The target is the Suppressor of fused domain protein from Hyphomicrobiales.

Target sequence: MFSSIRRMISVGSRSEPGALERQRRATYAAFLGEPEYVFRGQDDQDVVIEAYGRDFSPTEAVNEGYVLLTNGMSDRKMRLANDAAQRDVEARAELMWYVREPTPEIVANLRWLAQFPFIDDTYVAFGHRIPMPGAPLSDCPFKTFLFLTPIIRTDQQLSDALRVEKDKVDILTVNLISDAEYAFIKRDGLDGFLDILDERDYPVIFDPARRSYL

Starting minibinder sequence: MSEEEKEKELYEMELKLARRLAWKKPEKIRRKGITYDEIYKVLERIRKTSGLPPEEVVERAVEEIKRRLEE

Modelled complex:
């Protein structure tokens, strides 16, 4: 008698991921336009990866690329650490990655990163590093993911606007760094490394051939 | 200076501003409720009213935002 209604309600209450997905897509589109690609996982609950074409002209000799964005990571709150310094960390996030091409390896790694906090019952935030046992991309020797925040005005505005319910959603940018760069951050701190990135004109679009600065 | 050159110059100034503020003081900015739009309005005001070279405009914008963060 209520089994079909319960089945529909259970499906609907299990995340109406279409509703939140559509809301985030609409927010993304307000700043970035329509996505050129939408990469769905094999599972309906997999985080969606959206690719927005962008002309990075003012700063690059080769200007065209993509803004990749996760859609679905912010469906859930991450488990934040207990220490008081973490009070400024938002419990909901989405990931952004500037790339030349949304290759299968890049899409798979971005999806994994978006799901990682919920697999490991933890969180990611500005300045966090995830050292990998091997290089995640076949064309880049670097093994450590580093999360930062957007530095392009439009993407910062998007980050300021993004909400799930009443919760602010942080947009974190994905970066790959070398073992030496990771060691430097551990020894000397993130701020010193960020100075190096500024001094060396660290590229906006991910460059898998970038040499280690350290 | 062409319009393209002016656009590139502003873009580069905005990147420098973001690296020096958004990457260096993100928790302070968030705690004070200062938006990126407000930060860029400060930069644009100084750029339009001062006549200074790009690097000095960026430095003054950084200094003004830091002052607001200390209030």
């Amino acid at each position: 008698m209520f089994s079909s209604i319960r089945r529909m309600i259970s499906v609907g209450s299990r995340s109406e991921p279409g509703a939140l997905e559509r809301q985030r897509r609409a927010t993304y589109a307000a700043f970035l336009g329509e996505p050129e690609y939408v990469f769905r996982g094999q599972d309906d609950q997999d985080v969606v990866i959206e690719a927005y074409g962008r002309d990075f002209s003012p700063t690059e000799a080769v200007n065209e690329g993509y803004v990749l964005l996760t859609n679905g990571m912010s469906d859930r709150k991450m488990r934040l650490a207990n220490d008081a310094a973490q009070r400024d960390v938002e419990a909901r996030a989405e990931l952004m990655w500037y790339v030349r091409e949304p290759t299968p390896e890049i899409v798979a790694n971005l999806r994994w990163l978006a799901q990682f906090p919920f697999i490991d019952d933890t969180y990611v935030a500005f300045g966090h590093r995830i050292p990998m046992p091997g290089a995640p991309l076949s064309d880049c020797p670097f093994k450590t993911f580093l999360f930062l925040t957007p530095i392009i005005r439009t993407d910062q505005q998007l980050s300021d606007a993004l909400r799930v319910e009443k919760d602010k959603v942080d947009i974190l940018t994905v970066n790959l760094i070398s073992d030496a760069e990771y060691a430097f951050i551990k020894r000397d701190g993130l701020d010193g490394f960020l100075d190096i990135l500024d001094e060396r004109d660290y590229p906006v679009i991910f460059d898998p051939a970038r040499r280690s600065y350290l | 200076m062409s319009e393209e050159e002016k656009e590139k110059e502003l873009y580069e100034m905005e990147l420098k501003l973001a690296r020096r503020l958004a990457w260096k003081k993100p928790e302070k900015i968030r705690r004070k409720g200062i938006t990126y739009d407000e930060i860029y309005k400060v930069l644009e005001r100084i750029r339009k009213t001062s006549g200074l070279p790009p690097e000095e405009v960026v430095e003054r914008a950084v200094e003004e935002i830091k002052r607001r963060l200390e209030e």

All structures and binding effects below are model predictions, and experiments might show otherwise.

The first mutant has glutamine in place of Glu12, histidine in place of Tyr40 and aspartate in place of Glu59, and its predicted binding is stronger than that of the starting design. In binder helix 3, His40 keeps the tyrosine's packing against target Arg153 and hydrogen bond to target Gln156, while binder Asp37 and Glu44 gain salt bridges to Arg153. Neither Gln12 nor Asp59 makes steady contact. No single mutation can be credited, and all three are carried forward.

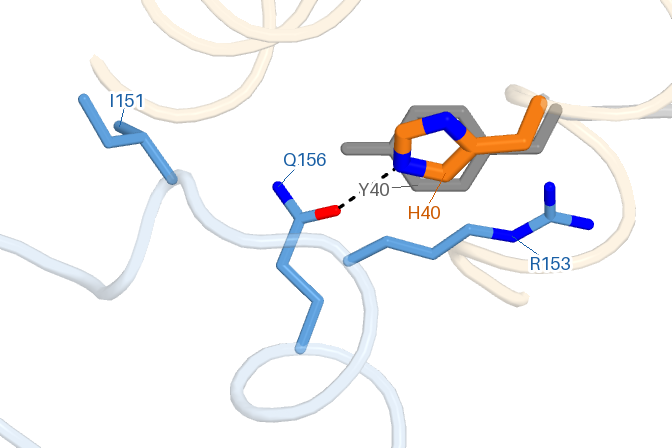
Histidine in place of Tyr40 near target Ile151, Arg153 and Gln156, with the old side chain gray, the new one orange and target residues blue. Dashes in these pictures mark polar contacts in a single prediction; the discussion ignores those that don't recur across predictions.

With glutamine in place of Glu7, methionine in place of Tyr11 and asparagine in place of Lys24, all in helix 1, the modelled interaction is severely undermined. Gln7 only grazes target Pro58, and Met11 still packs there but lacks the tyrosine's hydrogen bond to the target Phe56 backbone. Short, neutral Asn24 loses the lysine's salt bridge to target Asp195 and hydrogen bond to the Asp191 backbone. Any of these losses may contribute, and the mutant is discarded.

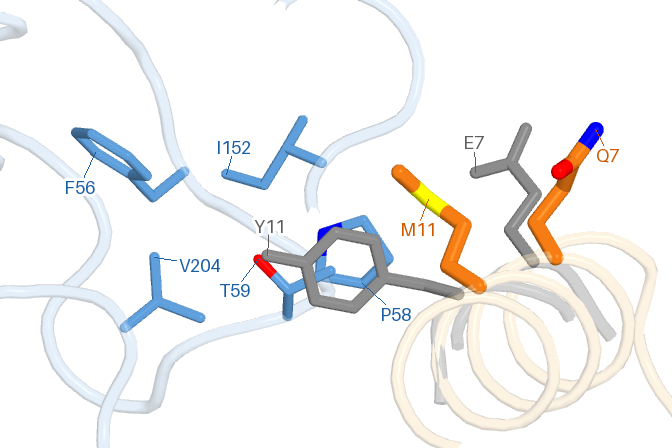
Methionine in place of Tyr11 and glutamine in place of Glu7, with target Phe56, Pro58, Thr59, Ile152 and Val204.

Once methionine is put in place of Ile34, the binder is expected to grip the target more tightly than the best design so far. Neither side chain at this loop position touches the target steadily, so the contacts do not explain the gain. Met34 is kept.

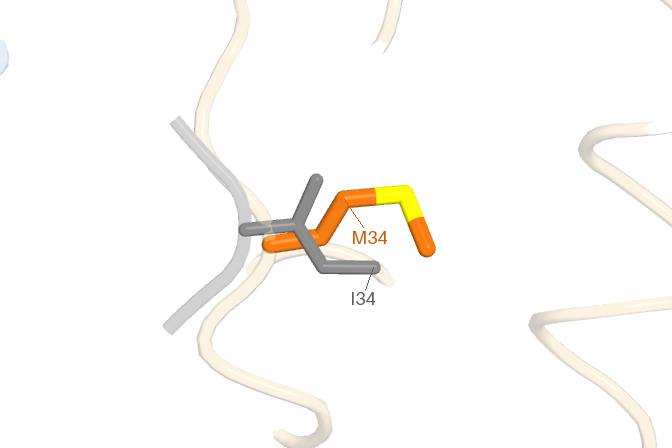
Methionine in place of Ile34, with no target residue close enough to draw.

The binder is next modified with isoleucine in place of Leu21, aspartate in place of Glu44 and aspartate in place of Glu70, and its predicted affinity rises. Positions 21 and 70 make no steady target contact, and the shorter Asp44 in helix 3 preserves the salt bridge to target Arg153. Binder Asp37 loses its own bridge to that arginine, while binder Tyr36 gains packing on target Asp160. The source of the gain is unclear, and all three mutations are retained.

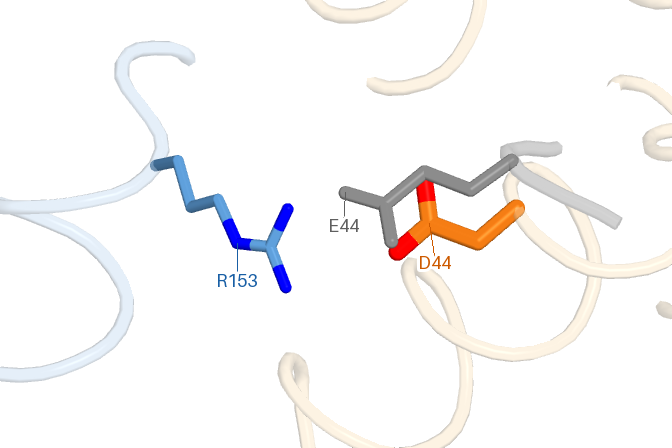
Aspartate in place of Glu44, with target Arg153.

The computed effect of glutamate in place of Gln12 is neutral. This reversion in helix 1 removes only a glancing contact with target Asp201, suggesting that the position matters little. Gln12 stays.

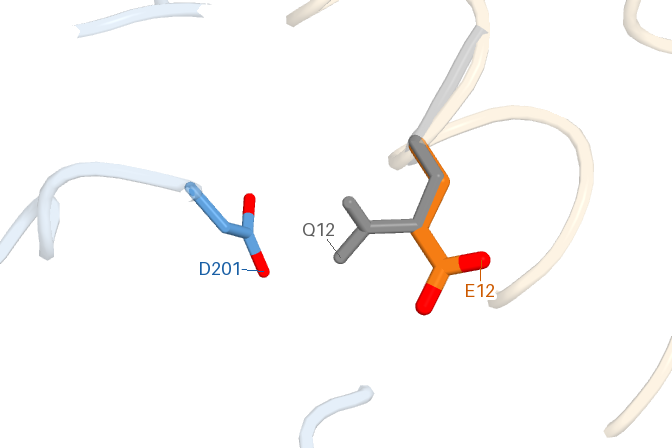
Glutamate in place of Gln12, with target Asp201.

For the mutant with glutamate in place of Lys25 and alanine in place of Lys41, predicted binding is stronger than that of the best design so far. Neither position, in a loop and helix 3 respectively, contacts the target steadily before or after. Both mutations remove positive charge, but the contacts offer no explanation. The pair is carried forward.

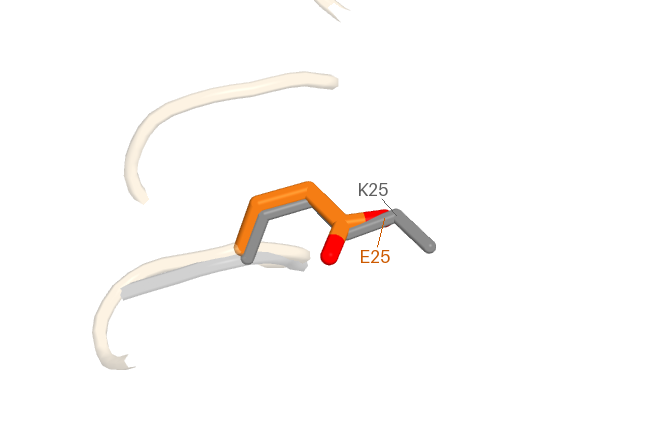
Glutamate in place of Lys25, with no target residue near enough to show.

With isoleucine in place of Leu15, the modelled interaction is undisturbed. The branched isomer in helix 1 still packs against target Ile151 but loses Val204, while binder Arg19 and Trp23 pick up contacts elsewhere. This hydrophobic patch appears to accept either shape, and Leu15 remains.

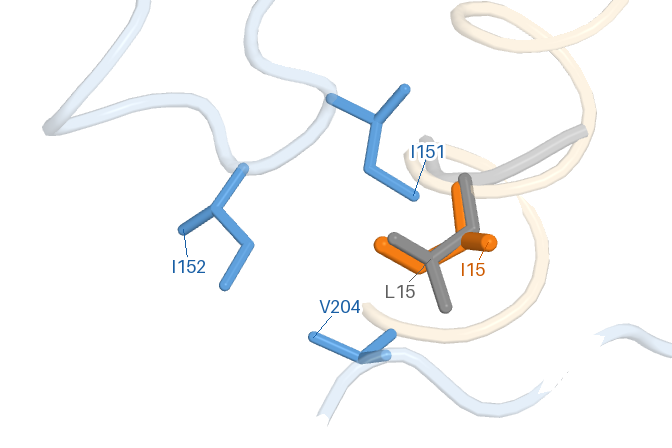
Isoleucine in place of Leu15, with target Ile151, Ile152 and Val204.

Once phenylalanine is put in place of Glu4, arginine in place of Glu27 and phenylalanine in place of His40, the binder is expected to hold the target more loosely than the best design so far. Phe4 gains packing on target Pro58 and Thr59, but Arg27 in helix 2 largely loses the glutamate's contact with target Asp88. Phe40 packs against target Arg153 and Gln156 yet has no polar group to maintain the hydrogen bond to Gln156. Either loss could be responsible, and none of the mutations is kept.

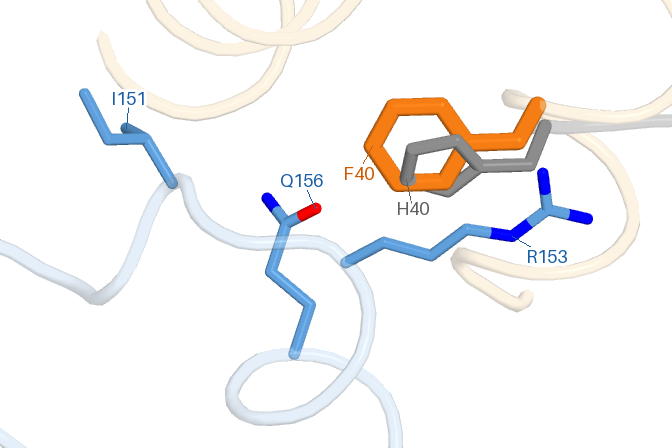
Phenylalanine in place of His40, with target Ile151, Arg153 and Gln156.

When the binder is given tyrosine in place of His40, its predicted affinity holds steady. Both rings lie against target Arg153 and hydrogen-bond to Gln156, and the tyrosine also packs on Gln156. Either polar aromatic residue seems to serve, so histidine alone probably does not account for the first mutant's gain. His40 is retained.

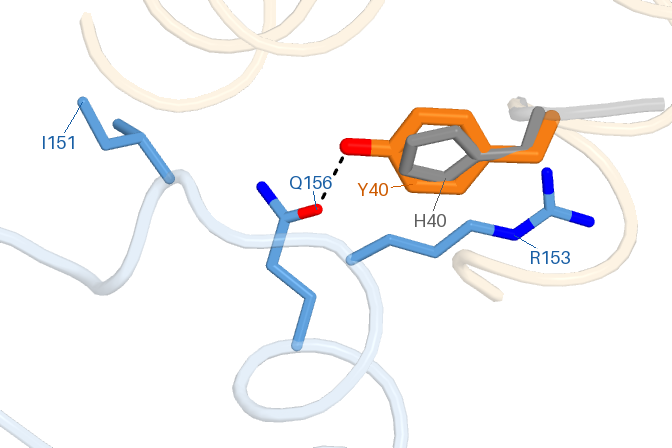
Tyrosine in place of His40, with target Ile151, Arg153 and Gln156.

The effect of lysine in place of Glu4 on computed binding is neutral. Near the start of helix 1, the glutamate has no steady contact and the lysine merely brushes target Pro58, perhaps too little for the charge reversal to matter. Glu4 stays.

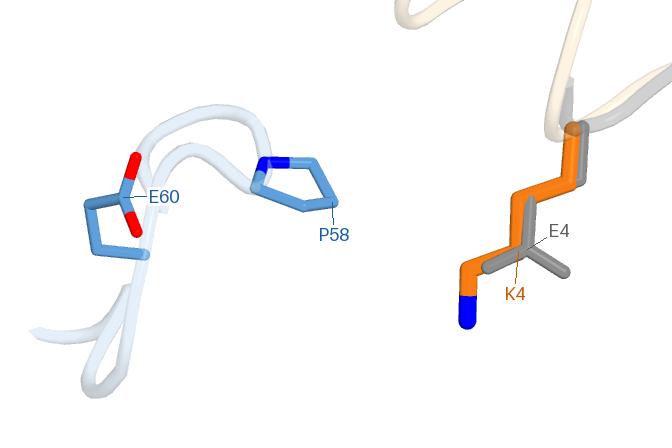
Lysine in place of Glu4, with target Pro58 and Glu60.

The mutant with proline in place of Lys24 is predicted to bind far more weakly than the best design so far. At the end of helix 1, the lysine packs along target Asp191 and Leu194 and forms a salt bridge with Asp195, whereas proline scarcely reaches Leu194. Proline may also strain the helix, but the similarly large loss in the Asn24-containing mutant suggests a need for the long, positive side chain. Lys24 is kept.

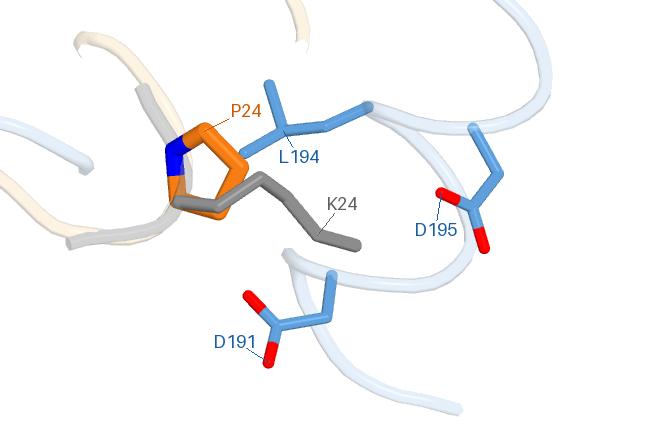
Proline in place of Lys24, with target Asp191, Leu194 and Asp195.

With glutamate in place of Lys8, glutamate in place of Asp44 and alanine in place of Pro54, the modelled interaction is essentially unchanged. Glu8 in helix 1 keeps the packing on target Pro58 and Thr59, loses Glu60 and adds a hydrogen bond to Ser57. Glu44 loses the salt bridge to target Arg153, and position 54 stays out of contact. That bridge may be dispensable or its loss offset. The mutations are not adopted.

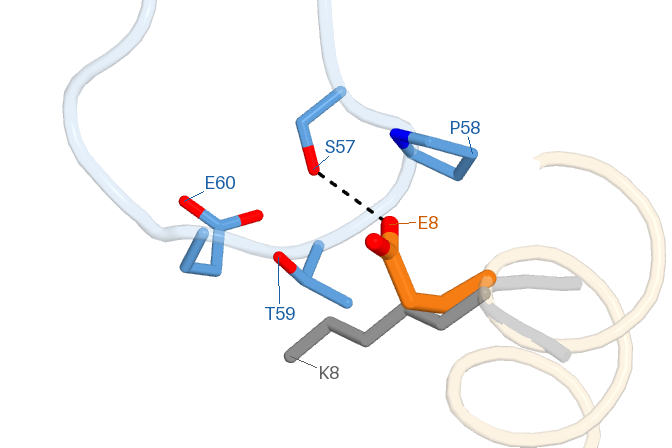
Glutamate in place of Lys8, with target Ser57, Pro58, Thr59 and Glu60.

Once asparagine is put in place of Lys8 and arginine in place of Lys16, the binder is expected to grip about as tightly as the best design so far. The shorter Asn8 packs only on target Thr59, and Arg16 loses a marginal contact with target Asp198. Neither helix 1 lysine appears essential, though both remain.

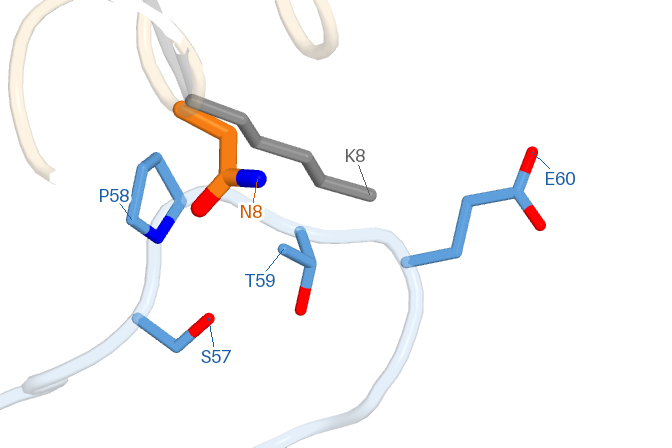
Asparagine in place of Lys8, with target Ser57, Pro58, Thr59 and Glu60.

The binder next receives aspartate in place of Glu27, tyrosine in place of His40 and arginine in place of Asp44, and its predicted affinity falls sharply. Arg44 sets a positive charge beside target Arg153, where a salt bridge stood. Asp27 no longer reaches target Asp88, and binder Tyr36 loses its packing and backbone hydrogen bond with target Asp160. Since Tyr40 is neutral alone, charge repulsion is a plausible cause, although Asp27 may contribute. The mutant is set aside.

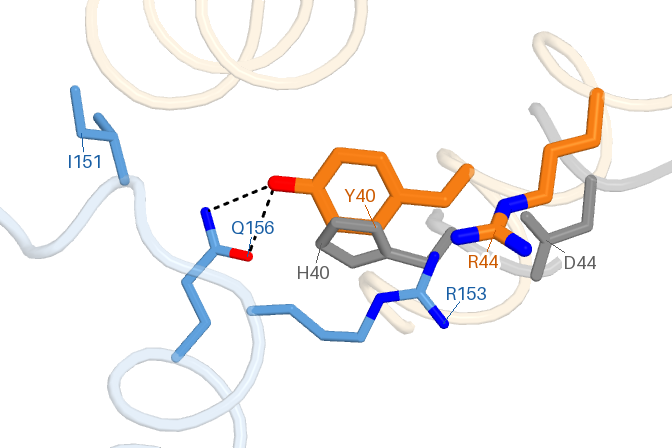
Tyrosine in place of His40 and arginine in place of Asp44, with target Ile151, Arg153 and Gln156.

The computed effect of lysine in place of Arg30 and glutamate in place of Arg31 is neutral. In helix 2, Lys30 preserves the packing on target Asp88 and the salt bridge to Glu90, and its hydrogen bond shifts from the target backbone at Arg87 to Asp88. Glu31 gives up a salt bridge to Asp88, which thus seems expendable. Both arginines stay.

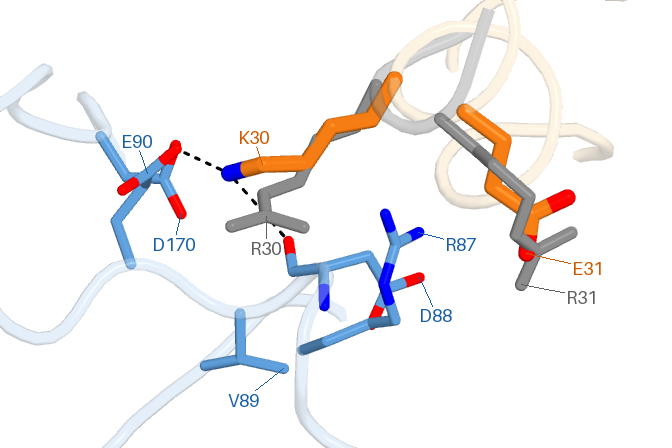
Lysine in place of Arg30 and glutamate in place of Arg31, with target Arg87, Asp88, Val89, Glu90 and Asp170.

For the mutant with phenylalanine in place of Tyr11, lysine in place of Pro26 and histidine in place of Tyr36, predicted binding is on par with the best design so far. Phe11 keeps target Pro58 and Thr59 and also reaches Ile152. Lys26 still packs on target Phe126, adding Thr149 and a salt bridge to Asp170. His36 retains the tyrosine's contacts with target Gln156 and Asp160 and adds a hydrogen bond to the latter. The extra contacts bring no net gain, and the mutations are not carried forward.

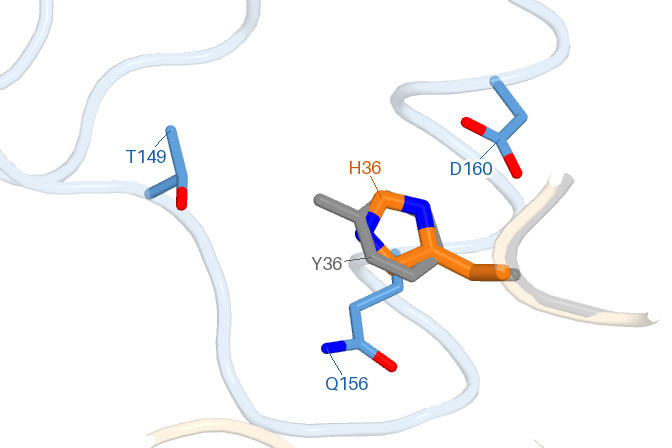
Histidine in place of Tyr36, with target Thr149, Gln156 and Asp160.

The best design overall is the sixth mutant, which carries Gln12, Ile21, Glu25, Met34, His40, Ala41, Asp44, Asp59 and Asp70. It is predicted to bind far better than the starting design, with a confidently modelled interface.

Final sequence: MSEEEKEKELYQMELKLARRIAWKEPEKIRRKGMTYDEIHAVLDRIRKTSGLPPEEVVDRAVEEIKRRLDE

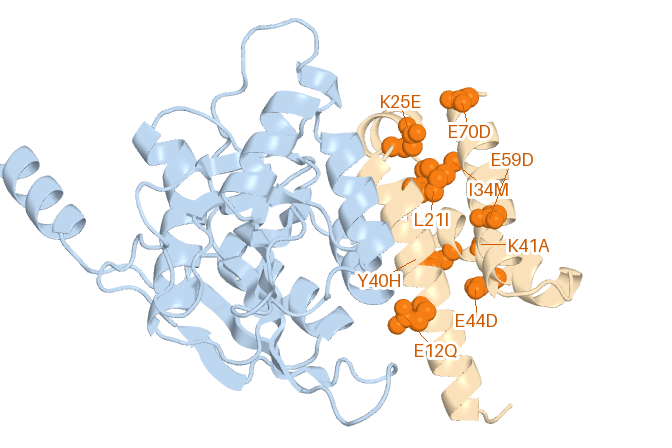
The final complex, with the target pale blue, the binder pale orange and side chains that differ from the start as orange spheres.

The predictions favor a binder whose first helix covers the target's hydrophobic surface. Binder Trp23, never varied, packs against target Phe126, Leu148, Ile151, Leu194 and Leu197, while Ala18 and leucine or isoleucine at 15 cover Ile151, and an aromatic residue at 11 rests on Pro58 and Thr59. Positive side chains suit the acidic surroundings: binder Lys24 at target Asp195, the untested Arg19 and Arg20 at Asp198, and arginine or lysine at 30 near Glu90. On helix 3, the models favor histidine or tyrosine at 36 and 40 beside target Gln156, and an acidic residue at 44 facing target Arg153.

The predictions argue most directly against replacing binder Lys24 with proline. Evidence from combined mutations also discourages asparagine at 24, arginine at 44, a ring unable to hydrogen-bond at 40 and replacement of Glu27. Added contacts alone do not ensure better predicted binding, and some gains come from positions that make no steady contact with the target.